Side chains at the interface of a minibinder and an eL8 family protein

The target is a eukaryotic ribosomal protein eL8/eL30/eS12/Gadd45 domain-containing protein: MFLVTAQLCILVLHEGKTLASVRSTMTGETVNPKAYPLADAQLSITILDLVQQAANYKQLKKGANEATKTLNRGISEFVVMAADTEPLEILLHLPLLAEDKNVPYVFVPSKQALGRACGVTRPVIACSVTTNEGSQLKSQIQQLKDAIEKLLI

The starting design is a minibinder of 70 residues: SPVERQIAALLAEFLQVVRAFEQSEDEEEEDALMQRVIDLVIEMHAKGLSSEALYELYVIWAEAVKRKGQ

A model of the two together, with the target as the first chain:
């Protein structure tokens, strides 16, 4: 019983020392430092506008699990996450998956604003803009992907 | 302690859920298992598991999702 748990605890704590200093700075901050890259105010407006248009064209999947599936299926153009998600860790597999698939990802400050852009009255913590070769949004999506990629440098 | 025993049970379930997800061929079951991963992490966070420990669980989860998508 404890042996499996002790091995898991040792494995899970192996990374703990490098992240401990980040955790202590996070307790006094308004934005979690792990929410990287964070879009500035102007880019956030552009992202949310495109998310709203993607929802109108049915090129949007809402939710962390739906975004995960779009990444695995190879149909995601980019992923948007909310930096004020608590706990943020429920989103953090998405950057790892997106990097593996060479899909841009970005955080916006507010899950409430992301929910509005998605066309719902509830907060949305993550969404995925999906591929459509015939989409009217193709050039806007590419321009935004380029802008997001510059943040990751 | 009782909290440590509760965390141990949640960690054991997390690993079982991740393994079941990789082996599943049923989309409804996969969706439920994905939701269970989120719920387990939220519960472990509420019981005081550190951000470093939670992140390591999400590395494990991300690797399992990658393997399933191959």
């Amino acid at each position: 019983m404890f042996l499996v748990t002790a091995q898991l605890c040792i494995l899970v704590l192996h990374e703990g020392k490098t992240l401990a200093s980040v955790r202590s700075t996070m307790t006094g901050e308004t934005v979690n430092p792990k929410a990287y890259p964070l879009a500035d105010a102007q880019l956030s407006i552009t992202i949310l506008d495109l998310v709203q248009q993607a929802a109108n064209y049915k090129q949007l999947k809402k939710g962390a699990n739906e975004a995960t599936k779009t990444l695995n299926r190879g149909i995601s153009e980019f992923v948007v996450m909310a930096a004020d998600t608590e706990p943020l860790e429920i989103l953090l597999h998405l950057p790892l998956l997106a990097e593996d698939k060479n899909v841009p990802y970005v955080f916006v400050p507010s899950k409430q604003a992301l929910g509005r852009a998605c066309g719902v009255t509830r907060p949305v913590i993550a969404c995925s803009v999906t591929t459509n070769e015939g989409s009217q949004l193709k050039s806007q999506i590419q321009q935004l992907k380029d802008a997001i990629e510059k943040l990751l440098i | 302690s009782p909290v440590e025993r509760q965390i141990a049970a949640l960690l054991a379930e997390f690993l079982q859920v991740v393994r079941a997800f990789e082996q599943s061929e049923d989309e409804e079951e996969e969706d439920a298992l994905m939701q269970r991963v989120i719920d387990l992490v939220i519960e472990m966070h509420a019981k005081g598991l550190s951000s470093e420990a939670l992140y390591e669980l999400y590395v494990i989860w991300a690797e399992a999702v990658k393997r399933k998508g191959q």

The site lies mainly on two target helices. One presents Asn65, Thr68, Asn72 and the positively charged Lys69 and Arg73. The other, following a loop containing Glu86 and Pro87, places Ile90, Leu92, His93, Leu96 and Leu97 between the acidic Glu89 and Asp100. The binder meets this surface with its second and third helices. Every structure and binding outcome here comes from computation rather than experiment.

Does binding survive Gly69→Leu intact? No, it is predicted to weaken greatly. At the end of binder helix 3, glycine only grazes target Asn72 and Lys101. Leucine rests against Asn72, but the binder shifts, its Val65 losing a backbone hydrogen bond to that residue and its Ile38 losing its packing on target Ile90. There may be too little room for a bulky side chain, and glycine stays.

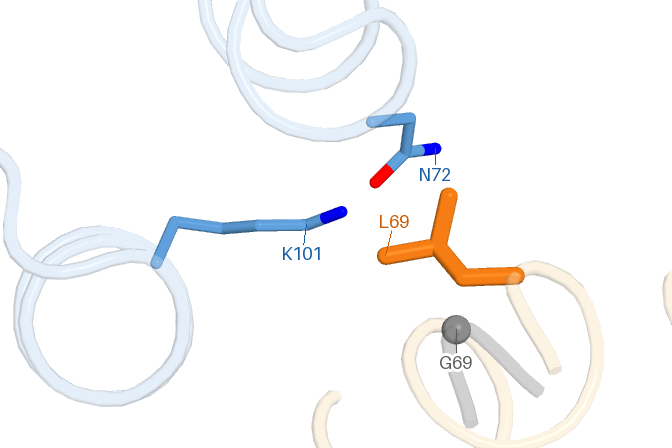
Gly69→Leu beside target Asn72 and Lys101, with the old residue gray, the new one orange and the target's residues blue. Throughout, dashed lines are the polar contacts of just the one model drawn; the description keeps to bonds found in a majority of the models.

Would the Trp61→Tyr + Ala62→Leu variant bind better or worse than the current lead, still the starting design? Worse, by prediction. On helix 3, Tyr61 keeps little of tryptophan's packing against target His93, while Leu62 trades His93 for target Leu97 and retains Leu96. Binder Lys66 gains a salt bridge to target Asp100, but the reduced cover over His93 may outweigh it.

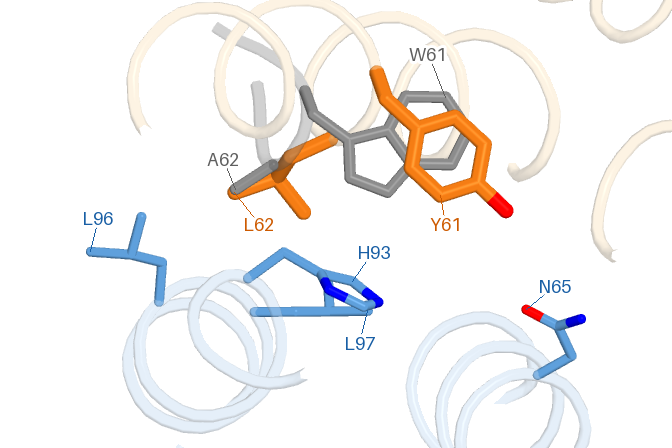
Trp61→Tyr + Ala62→Leu near target Asn65, His93, Leu96 and Leu97.

Could Gln35→Asp cost the binder some of its grip? No, the predicted grip stays about as before. Both side chains hydrogen bond from helix 2 to target Asn65, whose amide can partner a neutral or a charged oxygen. The substitution is not kept.

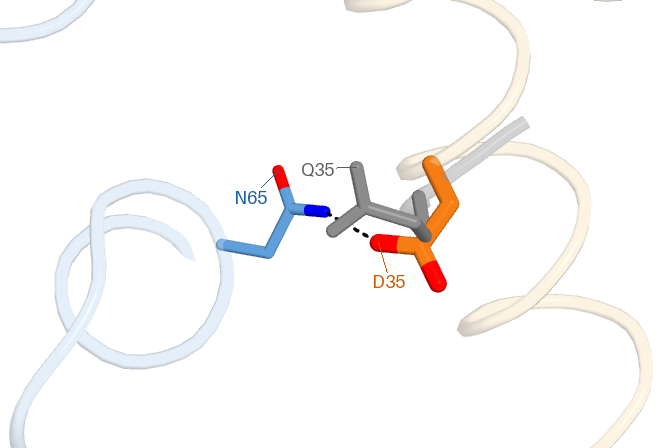
Gln35→Asp beside target Asn65.

How does Ala62→Tyr affect the favorability of binding? The computed favorability rises sharply, making this the current lead. Alanine contacts target His93 and Leu96, whereas tyrosine also reaches Leu97 and Asp100, hydrogen bonding to the latter. Binder Lys66 gains a salt bridge to Asp100 too, although binder Gln35 loses its bond to target Asn65. Fuller coverage of this hydrophobic patch and its acidic edge plausibly explains the gain in this setting.

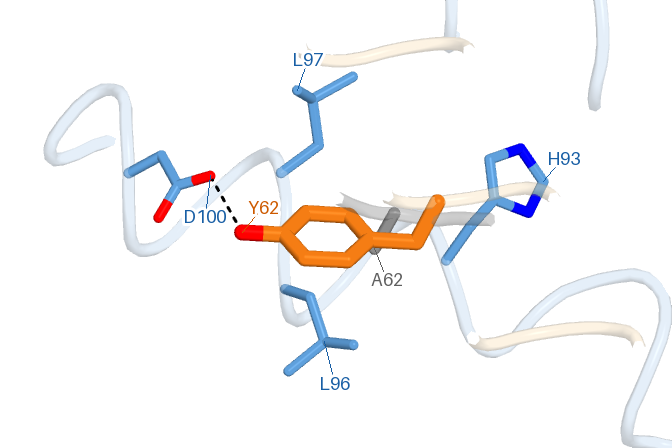
Ala62→Tyr against target His93, Leu96, Leu97 and Asp100.

Does Gln35→Met + Leu54→Gly + Lys66→Met enhance binding? No, predicted binding falls steeply, and the binder cannot be placed reliably. In the current lead, Gln35 skims target Asn65, Leu54 lies against target Glu89, and Lys66 pairs with target Asp100. Losing that charge could hurt, as could a glycine that removes packing and loosens helix 3, but the effects cannot be separated.

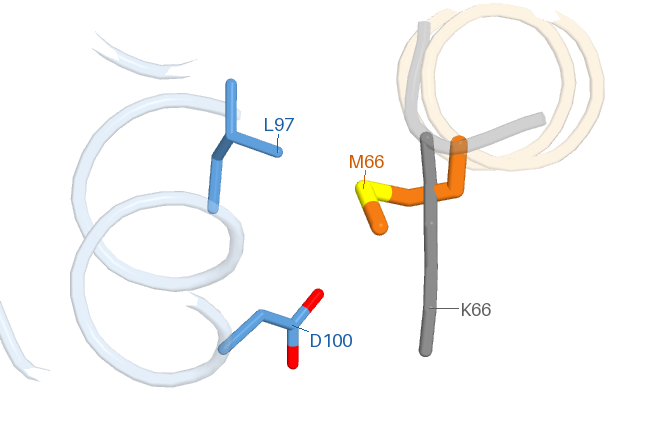
Lys66→Met laid onto the earlier pose, near target Leu97 and Asp100.

Does binding come through Glu27→Asp + Met34→Arg intact? No, it is expected to be far weaker, with no dependable bound arrangement. On helix 2, Glu27 ordinarily forms a salt bridge with target Arg73, and Met34 lies across target Asn65, Thr68 and Lys69. Aspartate shortens the acid's reach, and arginine may be repelled by this positive patch.

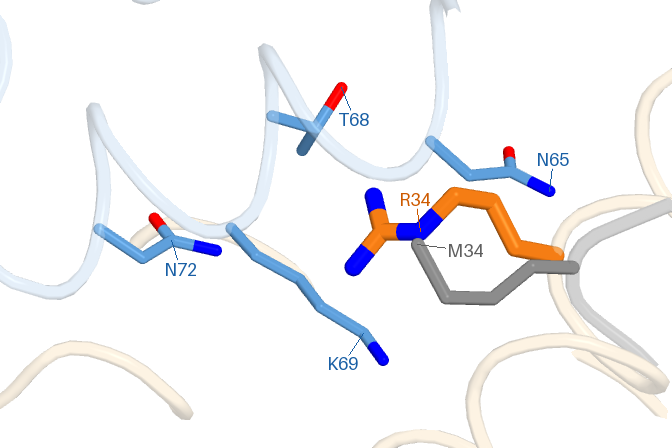
Met34→Arg near target Asn65, Thr68, Lys69 and Asn72.

Would Ser51→Lys + Tyr58→Phe bind better or worse than the current lead? Neither, as the prediction is about the same and the pair is dropped. On helix 3, lysine turns a faint contact with target Glu89 into salt bridges with Glu86 and Glu89. Phenylalanine keeps target Leu92 and Leu96 and adds His93. Binder Tyr62, however, loses its packing against target Asp100, which may offset these additions.

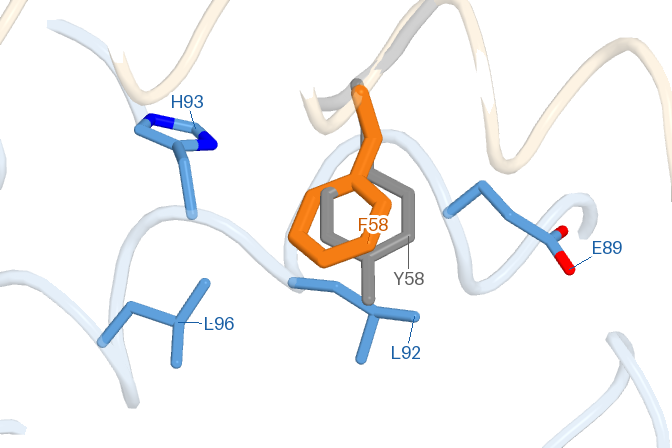
Tyr58→Phe near target Glu89, Leu92, His93 and Leu96, with the old binder laid onto the new pose.

Could Ile38→Met loosen the binder's hold? No, the modelled hold is much the same. Isoleucine on helix 2 only brushes target Ala64, Asn65 and Ile90, while the longer methionine settles against Ile90. That contact brings no clear benefit here, and the current lead stands.

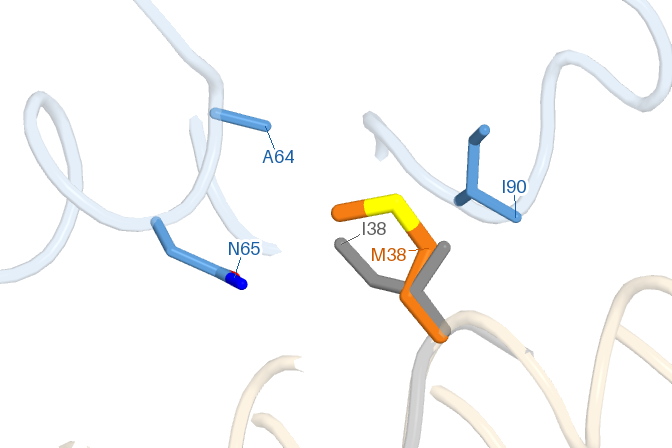
Ile38→Met near target Ala64, Asn65 and Ile90, with the old binder laid onto the new pose.

What does Glu27→Ser + Ile38→Leu + Tyr62→Phe do to the favorability of binding? It is predicted to drop a long way. Serine gives up the salt bridge to target Arg73. Phenylalanine still covers target His93, Leu96 and Leu97 but has no hydroxyl to offer Asp100. Leu38 gains packing on target Asn65, so the lost polar links are the likelier causes, though neither is tested alone.

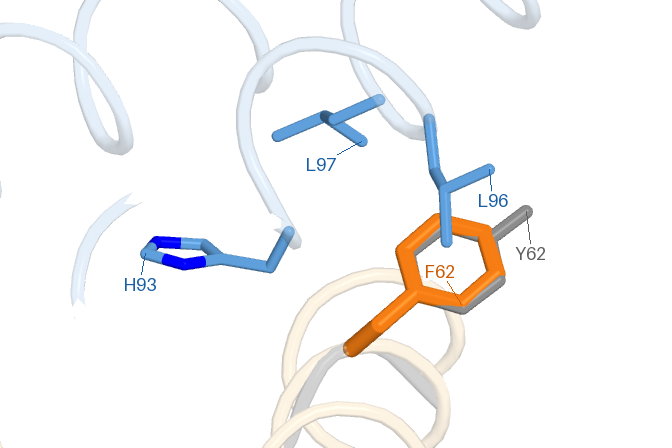
Tyr62→Phe against target His93, Leu96 and Leu97, with the old binder laid onto the new pose.

Does His45→Ile strengthen binding? No, computed binding is greatly reduced, and no trustworthy placement emerges. Near the end of helix 2, histidine hydrogen bonds to target Glu86 and rests on Pro87. The branched, nonpolar isoleucine supplies neither a hydrogen bond donor nor a flat ring, which may make it a poor match for this loop.

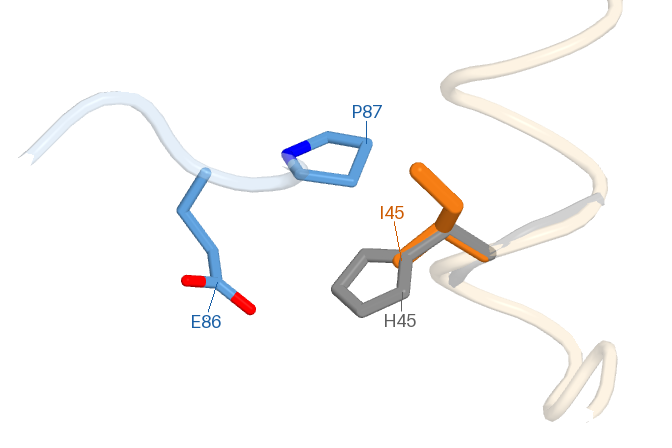
His45→Ile laid onto the earlier pose, beside target Glu86 and Pro87.

Does binding survive Met34→Tyr + Val41→Ala + Tyr55→Gln intact? Yes, and it is predicted to improve, so all three substitutions enter the current lead. Like methionine, Tyr34 lies against target Asn65 and Thr68, but it adds hydrogen bonds to Thr68, His93 and the Ala64 backbone, linking both target helices. Ala41 largely withdraws from target Ile90, while Gln55 turns a slight contact with target Lys34 into a hydrogen bond. The tyrosine's network is an appealing explanation, but the gain belongs to the set.

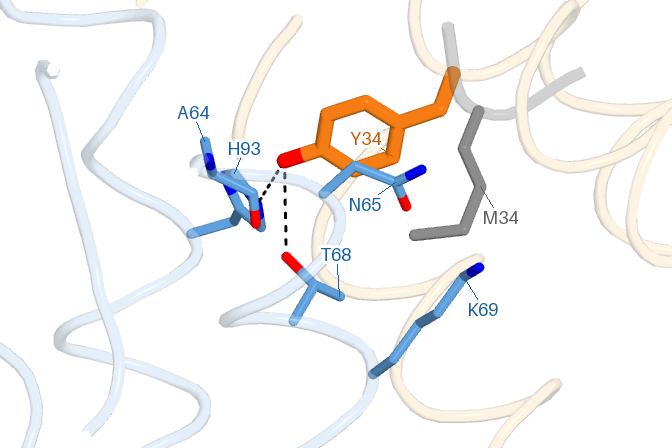
Met34→Tyr among target Ala64, Asn65, Thr68, Lys69 and His93.

Would Gln55→Asp + Trp61→His + Tyr62→Asn bind better or worse than the current lead? Far worse, by prediction, with the binder's position left uncertain. This step replaces the glutamine bonded to target Lys34 and two large rings that together cover target His93, Leu96, Leu97 and Asp100. Making both smaller and more polar at once may leave helix 3 too little packing surface.

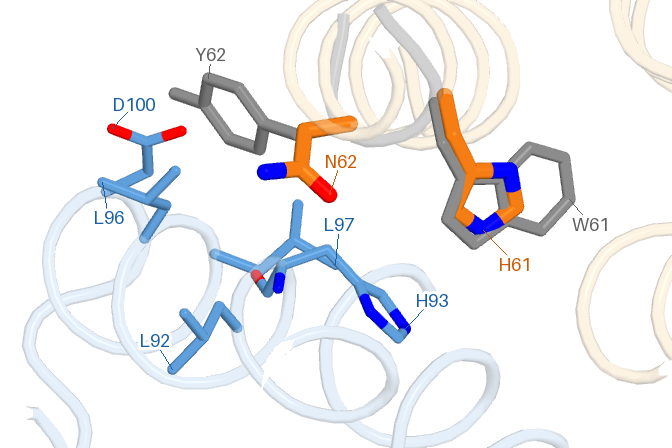
Trp61→His + Tyr62→Asn laid onto the earlier pose, near target Leu92, His93, Leu96, Leu97 and Asp100.

Could Ile38→Met + Tyr58→Ala cost the binder some grip? No, the predicted grip tightens, and both join the current lead. Methionine again reaches target Ile90, while alanine gives up most of tyrosine's contact with target Glu89, Ile90 and His93. As the binder shifts, its Tyr34 gains a hydrogen bond to the target's Asn65 backbone and its Ser51 gains one to target Glu89, though its Gln55 releases target Lys34. Since methionine alone was neutral in an earlier design, removing the ring may allow a better fit.

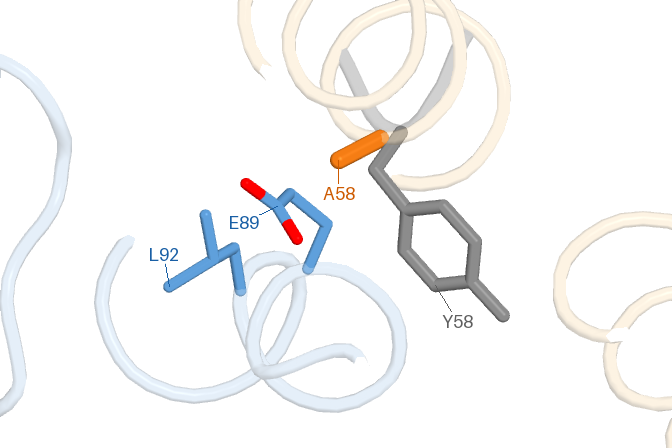
Tyr58→Ala near target Glu89 and Leu92, with the old binder laid onto the new pose.

How is the favorability of binding affected by Met38→Leu + Glu63→Ala? As computed, it hardly changes, and neither is kept. Leucine only grazes target Ile90 where methionine packs, and binder position 63 on helix 3 has no lasting target contact either way. Close packing from position 38 therefore seems dispensable.

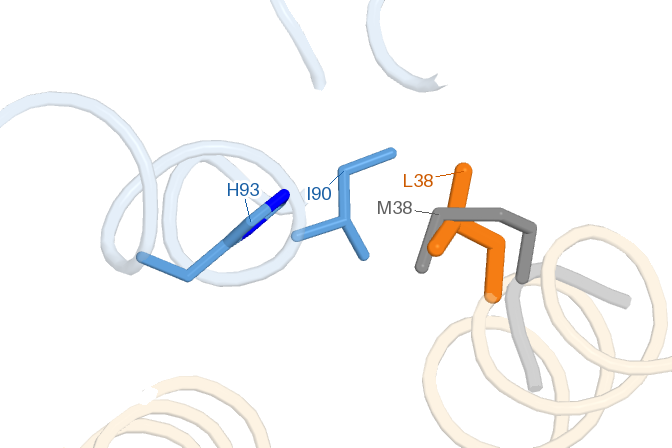
Met38→Leu near target Ile90 and His93.

Does Tyr62→Thr enhance binding? No, predicted binding is essentially unaltered, and tyrosine stays. Threonine keeps target His93 and Leu96 but loses Leu97 and Asp100, while binder Met38 picks up His93. The contacts do not fully explain this tolerance. Perhaps the remodelled interface now depends less on tyrosine's reach.

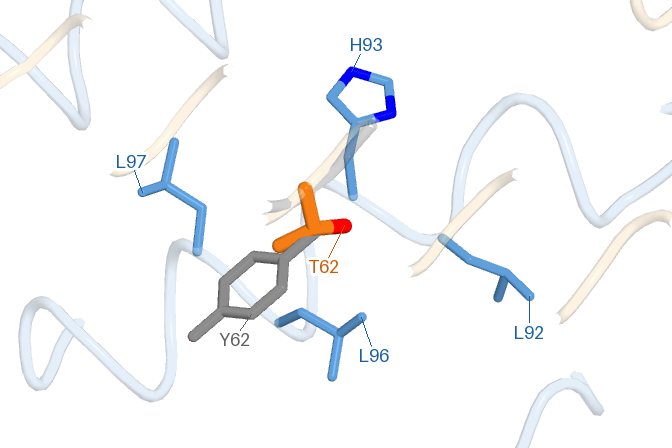
Tyr62→Thr near target Leu92, His93, Leu96 and Leu97, with the old binder laid onto the new pose.

Does binding withstand His45→Met + Leu54→Ile? No, it is predicted to weaken severely. Methionine keeps target Pro87 and adds Glu89, which isoleucine also contacts as leucine did. These local contacts do not account for the loss, although binder Tyr34 drops its hydrogen bond to target Thr68 as the complex shifts.

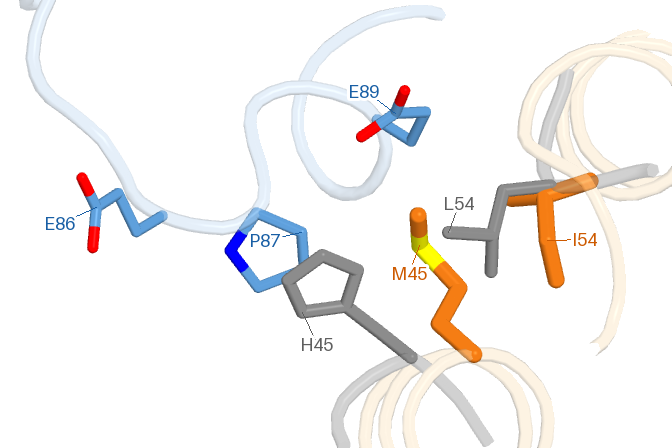
His45→Met + Leu54→Ile beside target Glu86, Pro87 and Glu89.

Would Glu27→Asp + Asp31→Tyr + Leu54→Glu bind better or worse than the current lead? Much worse in the prediction, which finds no convincing bound position. On helix 2, Glu27 ordinarily pairs with target Lys69 and Arg73, and Asp31 engages target Lys69 and Asn65. This step shortens one acid, removes the other and puts a negative charge where Leu54 meets target Glu89, all of which could spoil the charge match.

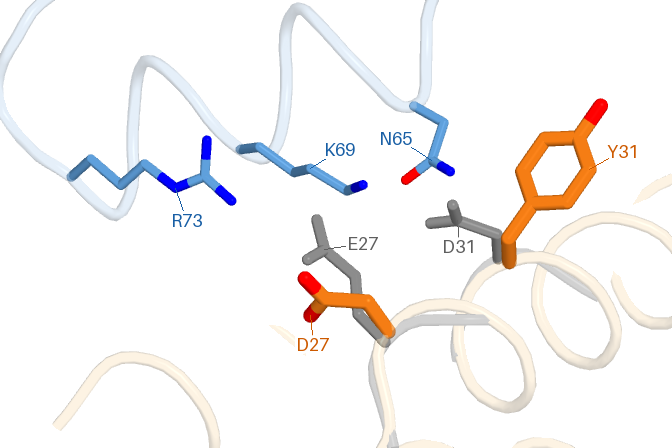
Glu27→Asp + Asp31→Tyr laid onto the earlier pose, near target Asn65, Lys69 and Arg73.

Could Trp61→Asn weaken the binder's grip? No, the modelled grip stays about level, and the current lead stands. Asparagine still lies against target His93, suggesting that a large ring is optional in this design. Binder Gln55 regains its hydrogen bond to target Lys34, while binder Tyr34 loses its hold on target Thr68.

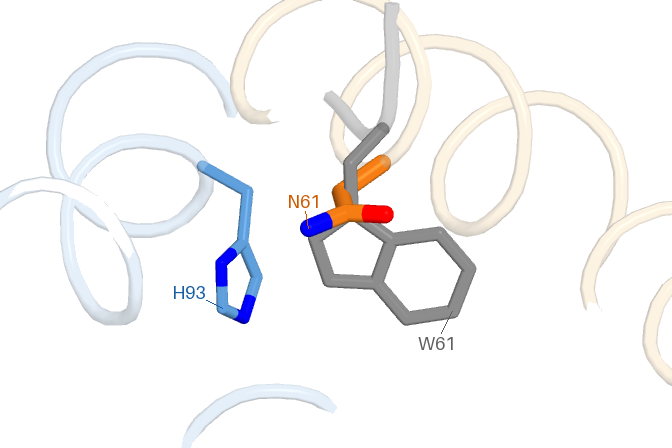
Trp61→Asn beside target His93.

How does Tyr62→Val + Glu63→Thr + Val65→Tyr affect the favorability of binding? The predicted favorability falls sharply. Val62 keeps only target His93 and Leu96, and position 63 still makes no stable contact. Tyr65 packs against target Thr68 and Asn72 but lacks valine's backbone hydrogen bond to Asn72. Because the similarly sized threonine is tolerated at 62, bulk at 65 is the main suspect, though it is not tested alone.

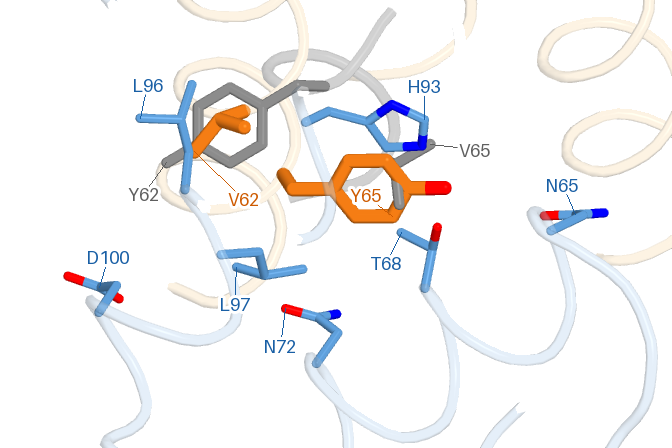
Tyr62→Val + Val65→Tyr near target Thr68, Asn72, His93, Leu96, Leu97 and Asp100.

The best design overall carries Met34→Tyr + Ile38→Met + Val41→Ala + Tyr55→Gln + Tyr58→Ala + Ala62→Tyr and is predicted to bind far better than the start, with a confidently modelled interface: SPVERQIAALLAEFLQVVRAFEQSEDEEEEDALYQRVMDLAIEMHAKGLSSEALQELAVIWYEAVKRKGQ

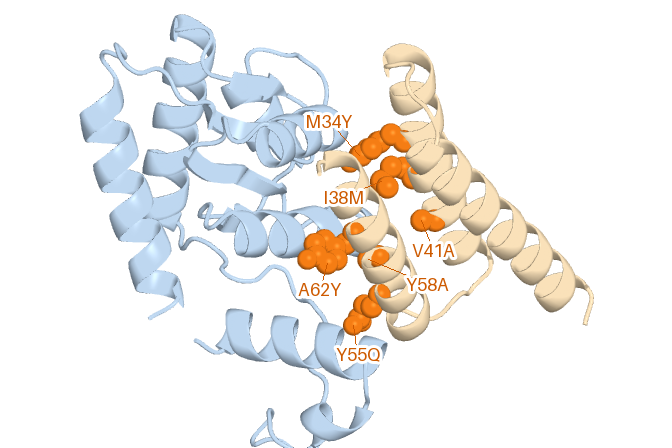
The final complex, with the target pale blue, the binder pale orange and side chains that differ from the start as orange spheres.

On binder helix 2, the predictions favor Glu27 and Asp31 opposite the target's Lys69 and Arg73, a tyrosine at 34 that hydrogen bonds to both target helices, and histidine at 45 against target Pro87. Hydrophobic side chains at binder positions 38 and 42 cover target Ile90.

On helix 3, they favor leucine at 54 against target Glu89, a small residue at 58 together with Met38, a compact valine at 65 beside target Thr68 and Asn72, and lysine at 66 opposite target Asp100. Tyrosine at 62, spanning the target's His93, Leu96, Leu97 and Asp100, gives the clearest gain from a single substitution, although the best design tolerates either threonine there or asparagine at 61.

The predictions disfavor leucine at binder position 69 and isoleucine at 45. Less certainly, because these changes come in groups, they argue against shortening or removing the acids at 27 and 31, arginine at 34, replacing Leu54, a large ring at 65, and shrinking 61 and 62 together.